Scientist: What surface does this nanobody cover on its target, a transposase IS200-like domain-containing protein from Planctomycetota?

Colleague: It lies across several strands and a neighboring helix, on a mix of aromatic and polar side chains. All structures and binding changes here are computed predictions, with nothing measured.

Scientist: The target sequence is: MNDEPLAYFITFTVYGTFLQGDARWWRSRNEGSRPPQPFLEQWHRDRLNHDVVLLDDEQRSVVEAEIQRLCEFRGWELWKANPRSNHVHVVVTATGYNGAKVRDQIKANCTRVIRERWPSFIDRPVWTAGGDWQCVNTEEELEQLIQYAGEAQDRKDRDVG

The starting nanobody, numbered sequentially, is: QVQLQESGGGLVQPGGSLRLSCAASGTDVSSSFIGWYRQAPGKERELVASITSGGFLDYAESVEGRFTISRDNVKNTLYLQMNSLKPEDTAMYYCRDILTGSWGQGTQVTVSS

Structure prediction before any mutation:
Amino acid sequence: MNDEPLAYFITFTVYGTFLQGDARWWRSRNEGSRPPQPFLEQWHRDRLNHDVVLLDDEQRSVVEAEIQRLCEFRGWELWKANPRSNHVHVVVTATGYNGAKVRDQIKANCTRVIRERWPSFIDRPVWTAGGDWQCVNTEEELEQLIQYAGEAQDRKDRDVG
Amino acid sequence: QVQLQESGGGLVQPGGSLRLSCAASGTDVSSSFIGWYRQAPGKERELVASITSGGFLDYAESVEGRFTISRDNVKNTLYLQMNSLKPEDTAMYYCRDILTGSWGQGTQVTVSS
């Protein structure tokens, strides 16, 4: 049975940047029904093993170019890749691959090119472990998501034009 | 069929706070890609905050540190806590299921002395 999604929407974050939750408490996907504890800046910093290093403009360009290269190499259709300083969105059609594998291959190849160009990353993580992926099953959903990824992510430094 | 109903808007002084709610049906807020947009008079609708299906939070730079998006699985409701409100935050606020493109009707927030 070839029940393939039309595309994947993938999100992964720079190491040390976290999902932010309710103002009363910091919340992760794993908190479930547990009452959240008040988020403390001290708690957050105490759990990191390495400094947070955000992507600069050149690193964002290198990441975007590598995603494009990987997709061409794999025969994947890249609809949008939008690396920001603290996270990356990718919309991609990857027939024959599941979403977690696509996310992991993108992350691994981006790590490689970052470490090749900036050796200070060799002994530290570039990305938060894991990341998000979800299936895109209709052309209407794909159109909405391409628009979201482009507009929401481009209005910061890339709206000059 | 996704249906979204916003509430909680109103008139507030600069520096004040409001909490917006978006009651959802036809989708499960706990696993949806859903967020808040706003449209000020004469401007285009812009993203304010969103949660992906996997729980990643994204905020517009103009609101980061002041606004907090959250959700309540039991009530199937999305929230936007807005603190330190400024006149520039005056807009119609909309809830959106981003993957389906469904919009709520909007709730007005006015920040004025």

Each step edits the template, the best binder so far. What about p.Phe56Asn/p.Asp58Tyr, in CDR2?

Colleague: Phe56 rests against target Thr11, Thr13, His87 and His89, while Asp58 hydrogen-bonds to target Tyr148 and Gln153. Computed binding goes down sharply, and no reliable pose emerges. Losing either the ring or the acid could be responsible.

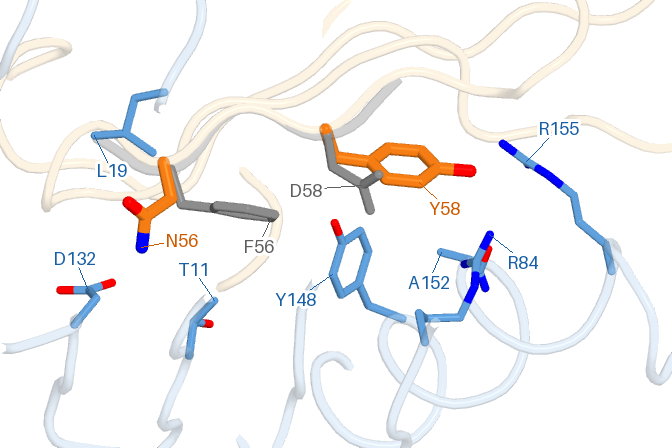
p.Phe56Asn/p.Asp58Tyr overlaid on the template's pose near target Thr11, Arg84 and Tyr148, with old side chains gray, new ones orange and target residues blue. Throughout, dashed lines are the polar contacts of just the one model drawn; the text follows the consensus of the predictions, so the two can differ.

Scientist: And p.Tyr59Trp/p.Ile98Phe?

Colleague: Tyr59 touches target Gln20, and Ile98, in CDR3, leans on target Tyr148. The pair is predicted to bind much worse, with no dependable placement. One or both larger side chains may not fit.

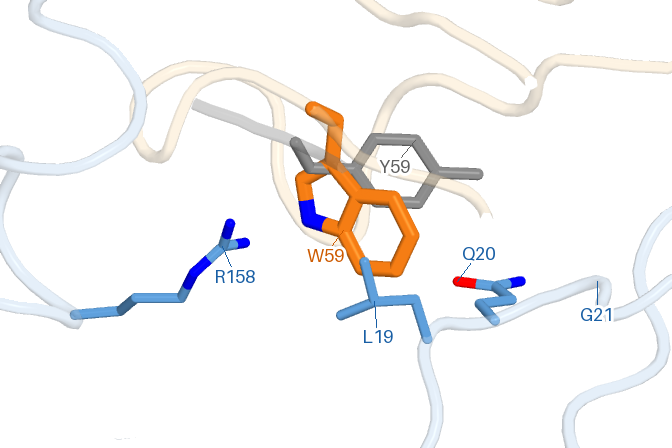
p.Tyr59Trp beside target Leu19, Gln20 and Gly21.

Scientist: What does p.Arg96Lys do?

Colleague: Arg96, in CDR3, hydrogen-bonds to target Gln144. Computed binding goes up, making this the template. Lysine keeps that bond as the pose shifts, bringing binder Tyr37 against target Glu151 and binder Asp58 into a hydrogen bond with target His87. The slimmer side chain may allow better seating.

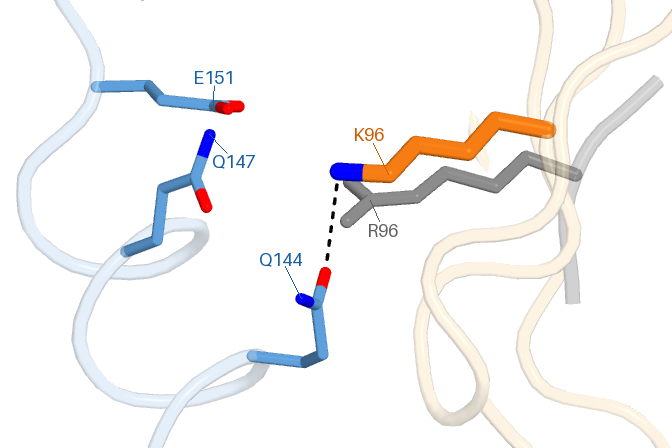
p.Arg96Lys near target Gln144, Gln147 and Glu151.

Scientist: How about p.Phe56Asn/p.Ile98Asn?

Colleague: Phe56 now also reaches target Phe18, and Ile98 still meets target Tyr148. This variant is predicted to bind far worse and has no trustworthy pose. Small amides probably replace hydrophobic packing poorly.

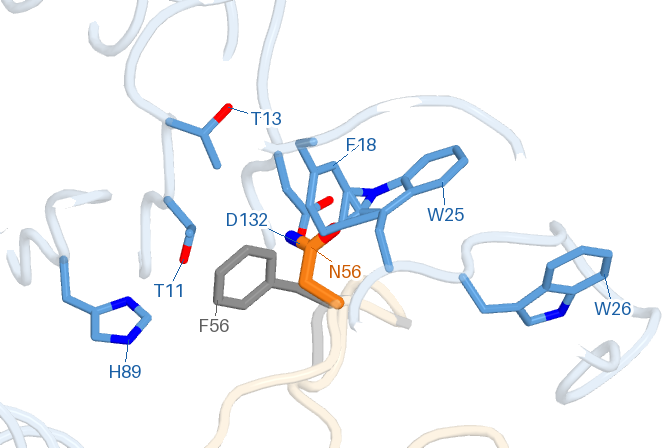
p.Phe56Asn overlaid on the template's pose near target Thr13, Phe18 and His89.

Scientist: And p.Ser31Arg/p.Asp58Glu?

Colleague: Ser31, in CDR1, has no consistent partner. Asp58 forms a salt bridge with target Arg84 and a hydrogen bond with His87. The pair is predicted to bind better, so both edits join the template. Glu58 hydrogen-bonds to target His87, His89 and Tyr148, while Arg31 finds no lasting contact. Glutamate's longer reach is the likelier cause, though this step doesn't isolate it.

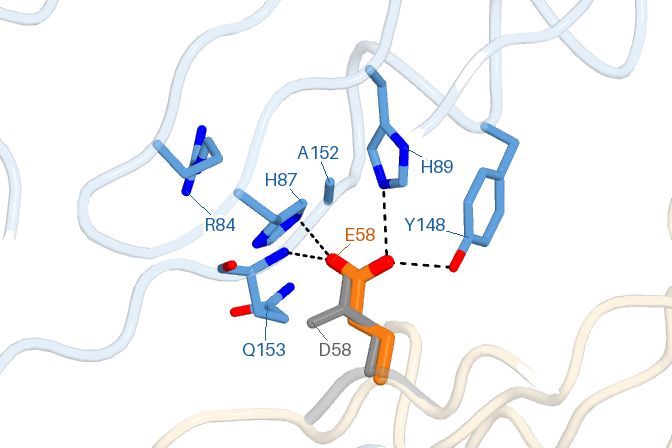
p.Asp58Glu among target Arg84, His87, His89 and Tyr148.

Scientist: What happens with p.Gly54Asn/p.Gly101Phe?

Colleague: The backbone of Gly54, in CDR2, hydrogen-bonds to target Arg27, and Gly101, in CDR3, grazes target Gln144. Computed binding goes down steeply, leaving the pose uncertain. Added side chains could crowd the interface or strain either loop.

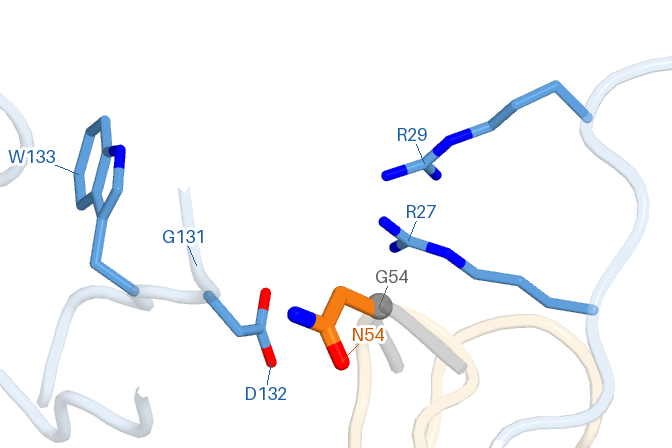
p.Gly54Asn overlaid on the template's pose near target Arg27, Asp132 and Trp133.

Scientist: And p.Gly101Arg alone?

Colleague: That glycine only brushes target Gln144. The variant is predicted to bind worse. Arginine packs against Gln144, but the pose moves. Binder Glu58 gains a salt bridge with target Arg84, while binder Leu57 and Tyr59 lose target Arg24, and Leu57 also loses Trp25. Bulk here may push the binder out of position.

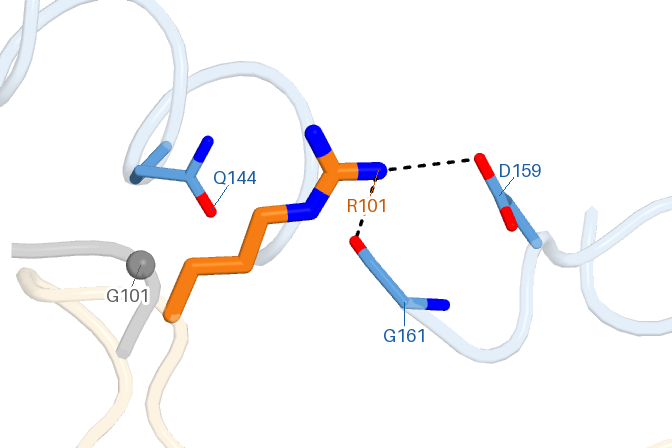
p.Gly101Arg near target Gln144, Asp159 and Gly161.

Scientist: What about p.Ser50Phe/p.Phe56Tyr?

Colleague: Ser50, in CDR2, touches and hydrogen-bonds to target Tyr148. Phe56 lies among the target's threonines, histidines and Trp25. Computed binding goes down a long way, without a credible pose. A ring at 50 removes the bonding hydroxyl and may clash, while tyrosine's hydroxyl may not fit at 56.

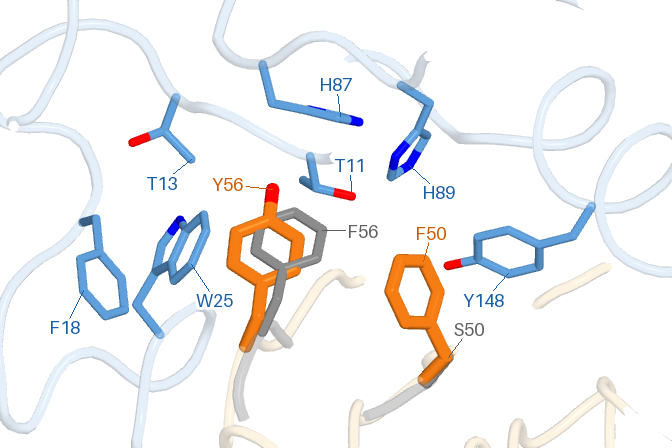
p.Ser50Phe/p.Phe56Tyr overlaid on the template's pose near target Trp25, His87 and Tyr148.

Scientist: And p.Ser50Arg/p.Ser53Lys?

Colleague: Ser50 has that bond to target Tyr148, and Ser53, also in CDR2, skims target Gln134. Much worse binding is predicted, with no settled pose. Long, charged side chains may lack room where the serines sit.

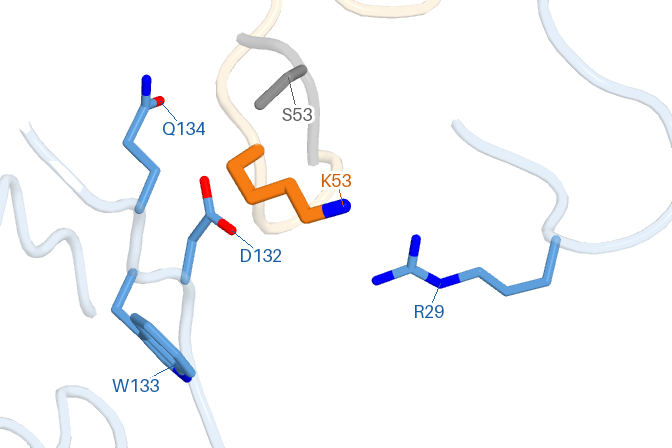
p.Ser53Lys overlaid on the template's pose near target Asp132, Trp133 and Gln134.

Scientist: How does p.Phe33Asp/p.Phe56His fare?

Colleague: Phe33, in CDR1, sits against target Phe9, Leu145 and Tyr148, and Phe56 against the threonine and histidine patch. Computed binding goes down heavily, and the placement is unreliable. Burying an acid among hydrophobic residues is probably costly, and histidine is more polar than the ring it replaces.

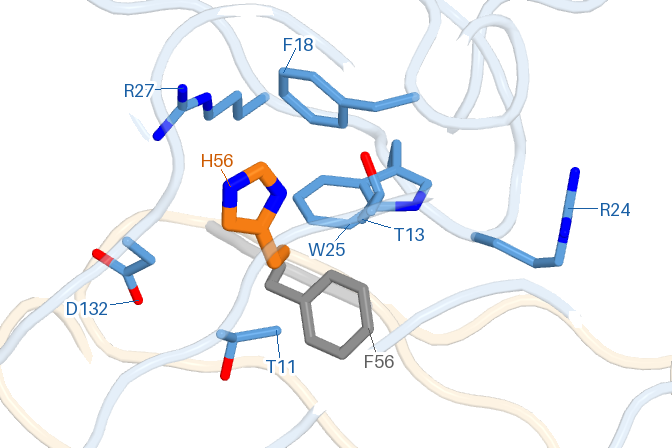
p.Phe56His overlaid on the template's pose near target Thr11, Thr13 and Trp25.

Scientist: And p.Gly54Lys?

Colleague: Gly54 offers its backbone to target Arg27. Computed binding stays about level, so the template stands. Lys54 hydrogen-bonds to the backbone of target Trp133, and in a shifted pose binder Glu58 pairs with target Arg84. However, binder Leu57, Tyr59 and Glu64 lose target Arg24. Gains and losses seem to cancel.

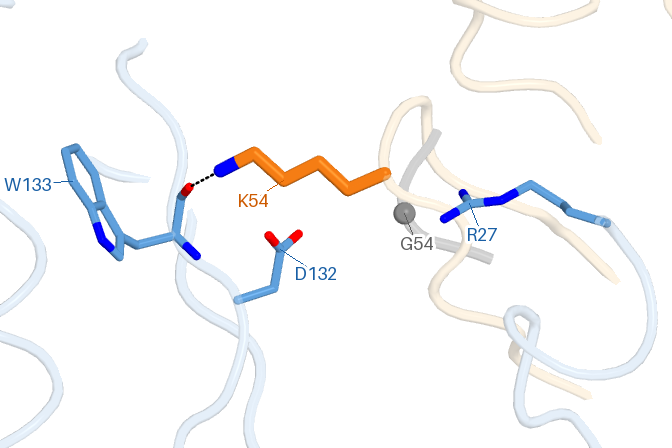
p.Gly54Lys near target Arg27, Asp132 and Trp133.

Scientist: What about p.Phe56Glu/p.Leu99Tyr?

Colleague: Phe56 covers its usual patch, and Leu99, in CDR3, contacts target Leu145. The pair is predicted to bind far worse, with no convincing pose. Swapping a packed ring for a charge is a plausible cause, but tyrosine may contribute.

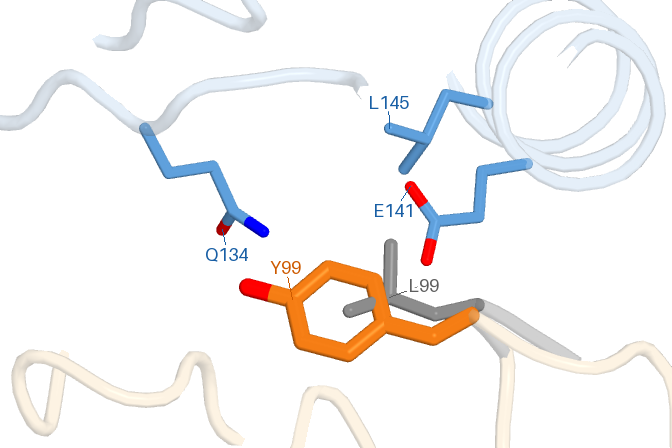
p.Leu99Tyr overlaid on the template's pose near target Gln134, Glu141 and Leu145.

Scientist: And p.Phe33Ile/p.Leu99Lys?

Colleague: Both old residues touch target Leu145, and Phe33 also meets Phe9 and Tyr148. Computed binding goes up, and the template takes both edits. Ile33 packs against target Phe9, Gln134 and Tyr148. Lys99 hydrogen-bonds to target Gln134 and the Cys135 backbone, and lies against Glu141. As the pose shifts, binder Ser53 bonds to target Asp132 and Gln134, though some packing elsewhere is lost. Isoleucine seemingly preserves the hydrophobic contact while lysine suits the polar rim, but their shares are unknown.

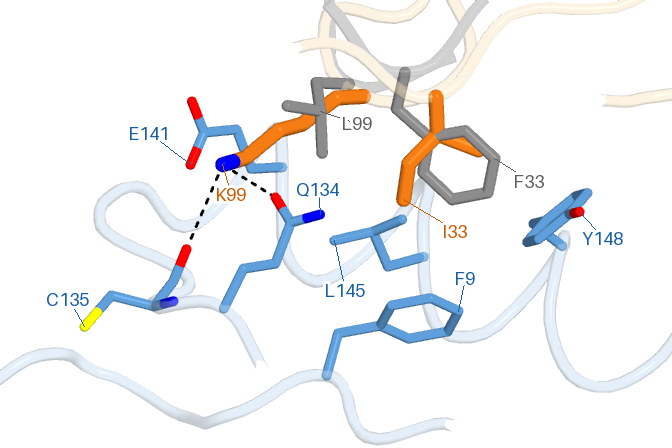
p.Phe33Ile/p.Leu99Lys among target Phe9, Gln134, Cys135, Glu141 and Tyr148.

Scientist: What does p.Phe56Tyr/p.Glu58His do?

Colleague: Phe56 touches target Thr11, Thr13 and His87, while Glu58 hydrogen-bonds to His87 and His89. Far worse binding is predicted, and no firm pose results. Histidine may be a poor substitute for an acid facing other histidines, although the edit at 56 clouds that reading.

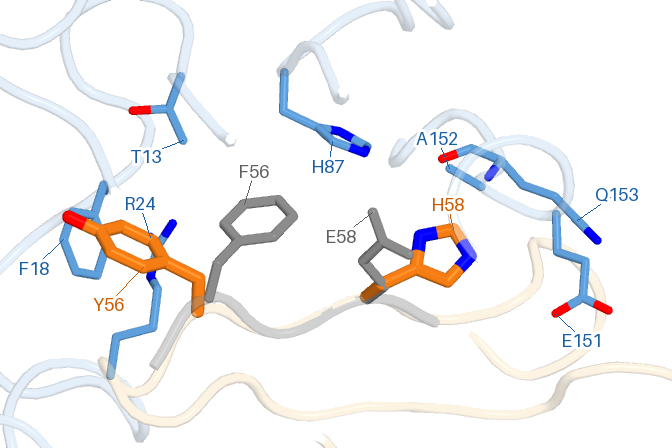
p.Phe56Tyr/p.Glu58His overlaid on the template's pose near target Phe18, His87 and Ala152.

Scientist: And p.Ser50Leu/p.Thr100Asp?

Colleague: Ser50 still bonds to target Tyr148, and Thr100, in CDR3, lightly touches target Glu140 and Gln144. Computed binding goes down sharply. Leu50 packs against Tyr148 without the hydrogen bond, and Asp100 has no regular partner. The pose shifts, adding some packing but separating binder Ile33 from Tyr148. I suspect the loss of the small hydroxyl side chain at 50.

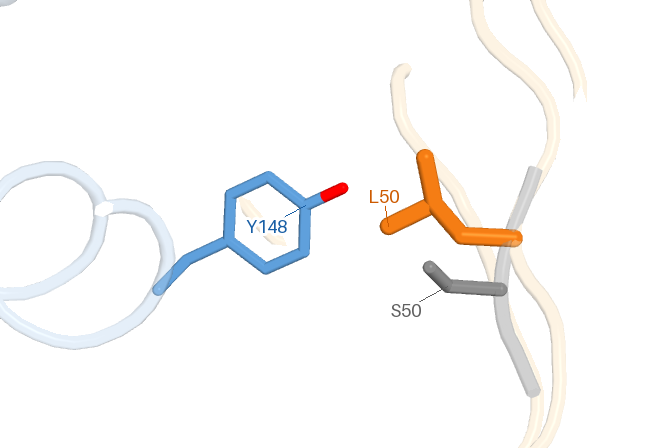
p.Ser50Leu beside target Tyr148.

Scientist: What about p.Glu58Asp/p.Lys96Arg, restoring the starting residues?

Colleague: Glu58 bonds to target His87 and His89, and Lys96 to target Gln144. The reversal is predicted to bind much worse. Arg96 keeps its bond, but Asp58 leaves the histidines for a salt bridge with target Arg155 and a bond to the Gln153 backbone. Binder Glu61 loses its own bond to Gln153. This fits a need for glutamate's reach, though arginine also fared worse than lysine earlier.

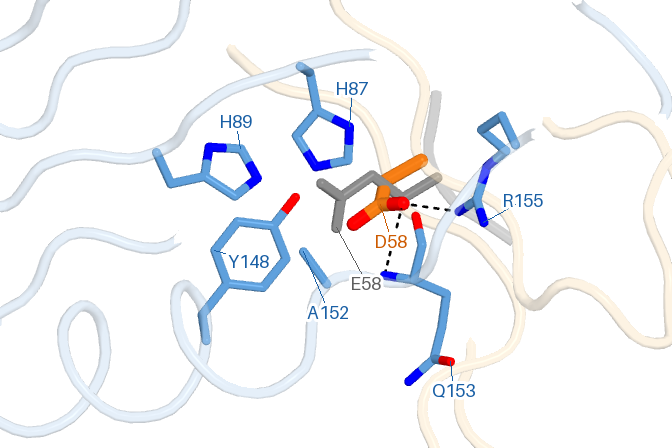
p.Glu58Asp among target His87, His89, Gln153 and Arg155.

Scientist: And p.Ile51Gln/p.Thr100Glu?

Colleague: Ile51, in CDR2, has no persistent contact, and Thr100 just reaches target Glu140 and Gln144. Computed binding goes up, and both edits are kept. Gln51 only grazes target Tyr148, and Glu100 holds nothing steadily, so their own contacts don't explain it. In the shifted pose, binder Leu47 meets target Tyr148, binder Lys99 meets target Leu145, and the backbone of binder Arg71 bonds to target Ser33. Binder Phe56 loses target Thr11.

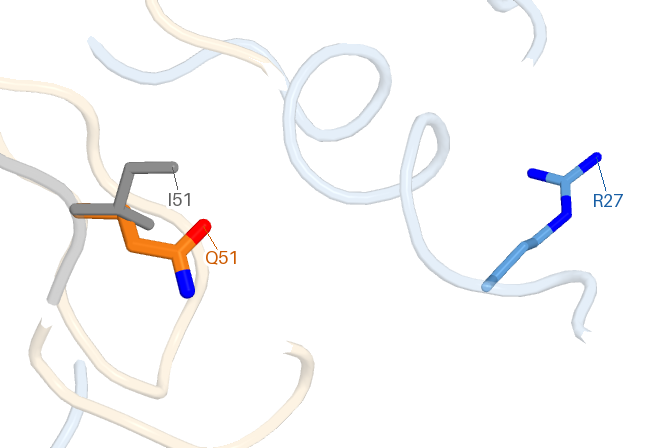
p.Ile51Gln near target Arg27.

Scientist: Which design comes out best overall?

Colleague: That one, carrying p.Ser31Arg/p.Phe33Ile/p.Ile51Gln/p.Asp58Glu/p.Arg96Lys/p.Leu99Lys/p.Thr100Glu. It is predicted to bind far better than the start, with a confidently modelled interface.

Its sequence is: QVQLQESGGGLVQPGGSLRLSCAASGTDVSRSIIGWYRQAPGKERELVASQTSGGFLEYAESVEGRFTISRDNVKNTLYLQMNSLKPEDTAMYYCKDIKEGSWGQGTQVTVSS

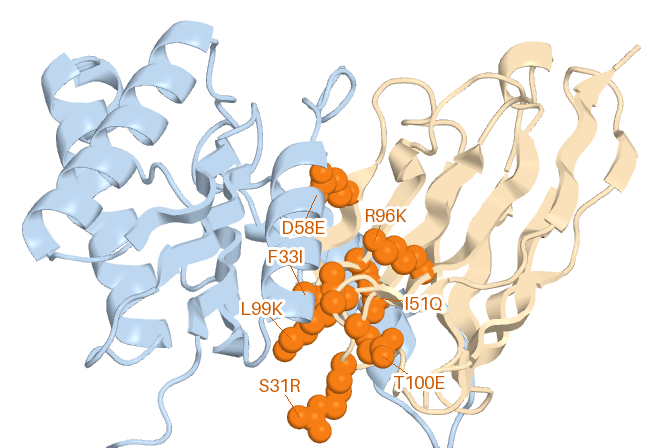
The final complex, with the target pale blue, the binder pale orange and side chains that differ from the start as orange spheres.

Scientist: So what does this target want from a binder?

Colleague: The predictions favor surrounding target Tyr148 with hydrophobic side chains, binder Ile33, Leu47 and Ile98, plus a small hydrogen-bonding Ser50. They favor phenylalanine at 56 against target Thr13, Phe18 and His87, and glutamate at 58 to reach target His87 and His89. On the polar rim, binder Lys96 serves target Gln144, while Ser53 and Lys99 share target Gln134. The framework contributes too, with Tyr37 on target Glu151 and Glu61 on target Lys156.

They disfavor bulk at binder position 101. Variants that enlarge Ser50, replace Phe56 or Ile98, put an acid at 33 or shorten Glu58 are all predicted to bind much worse. Each of those edits comes paired with another, so treat them as cautions rather than separately established rules.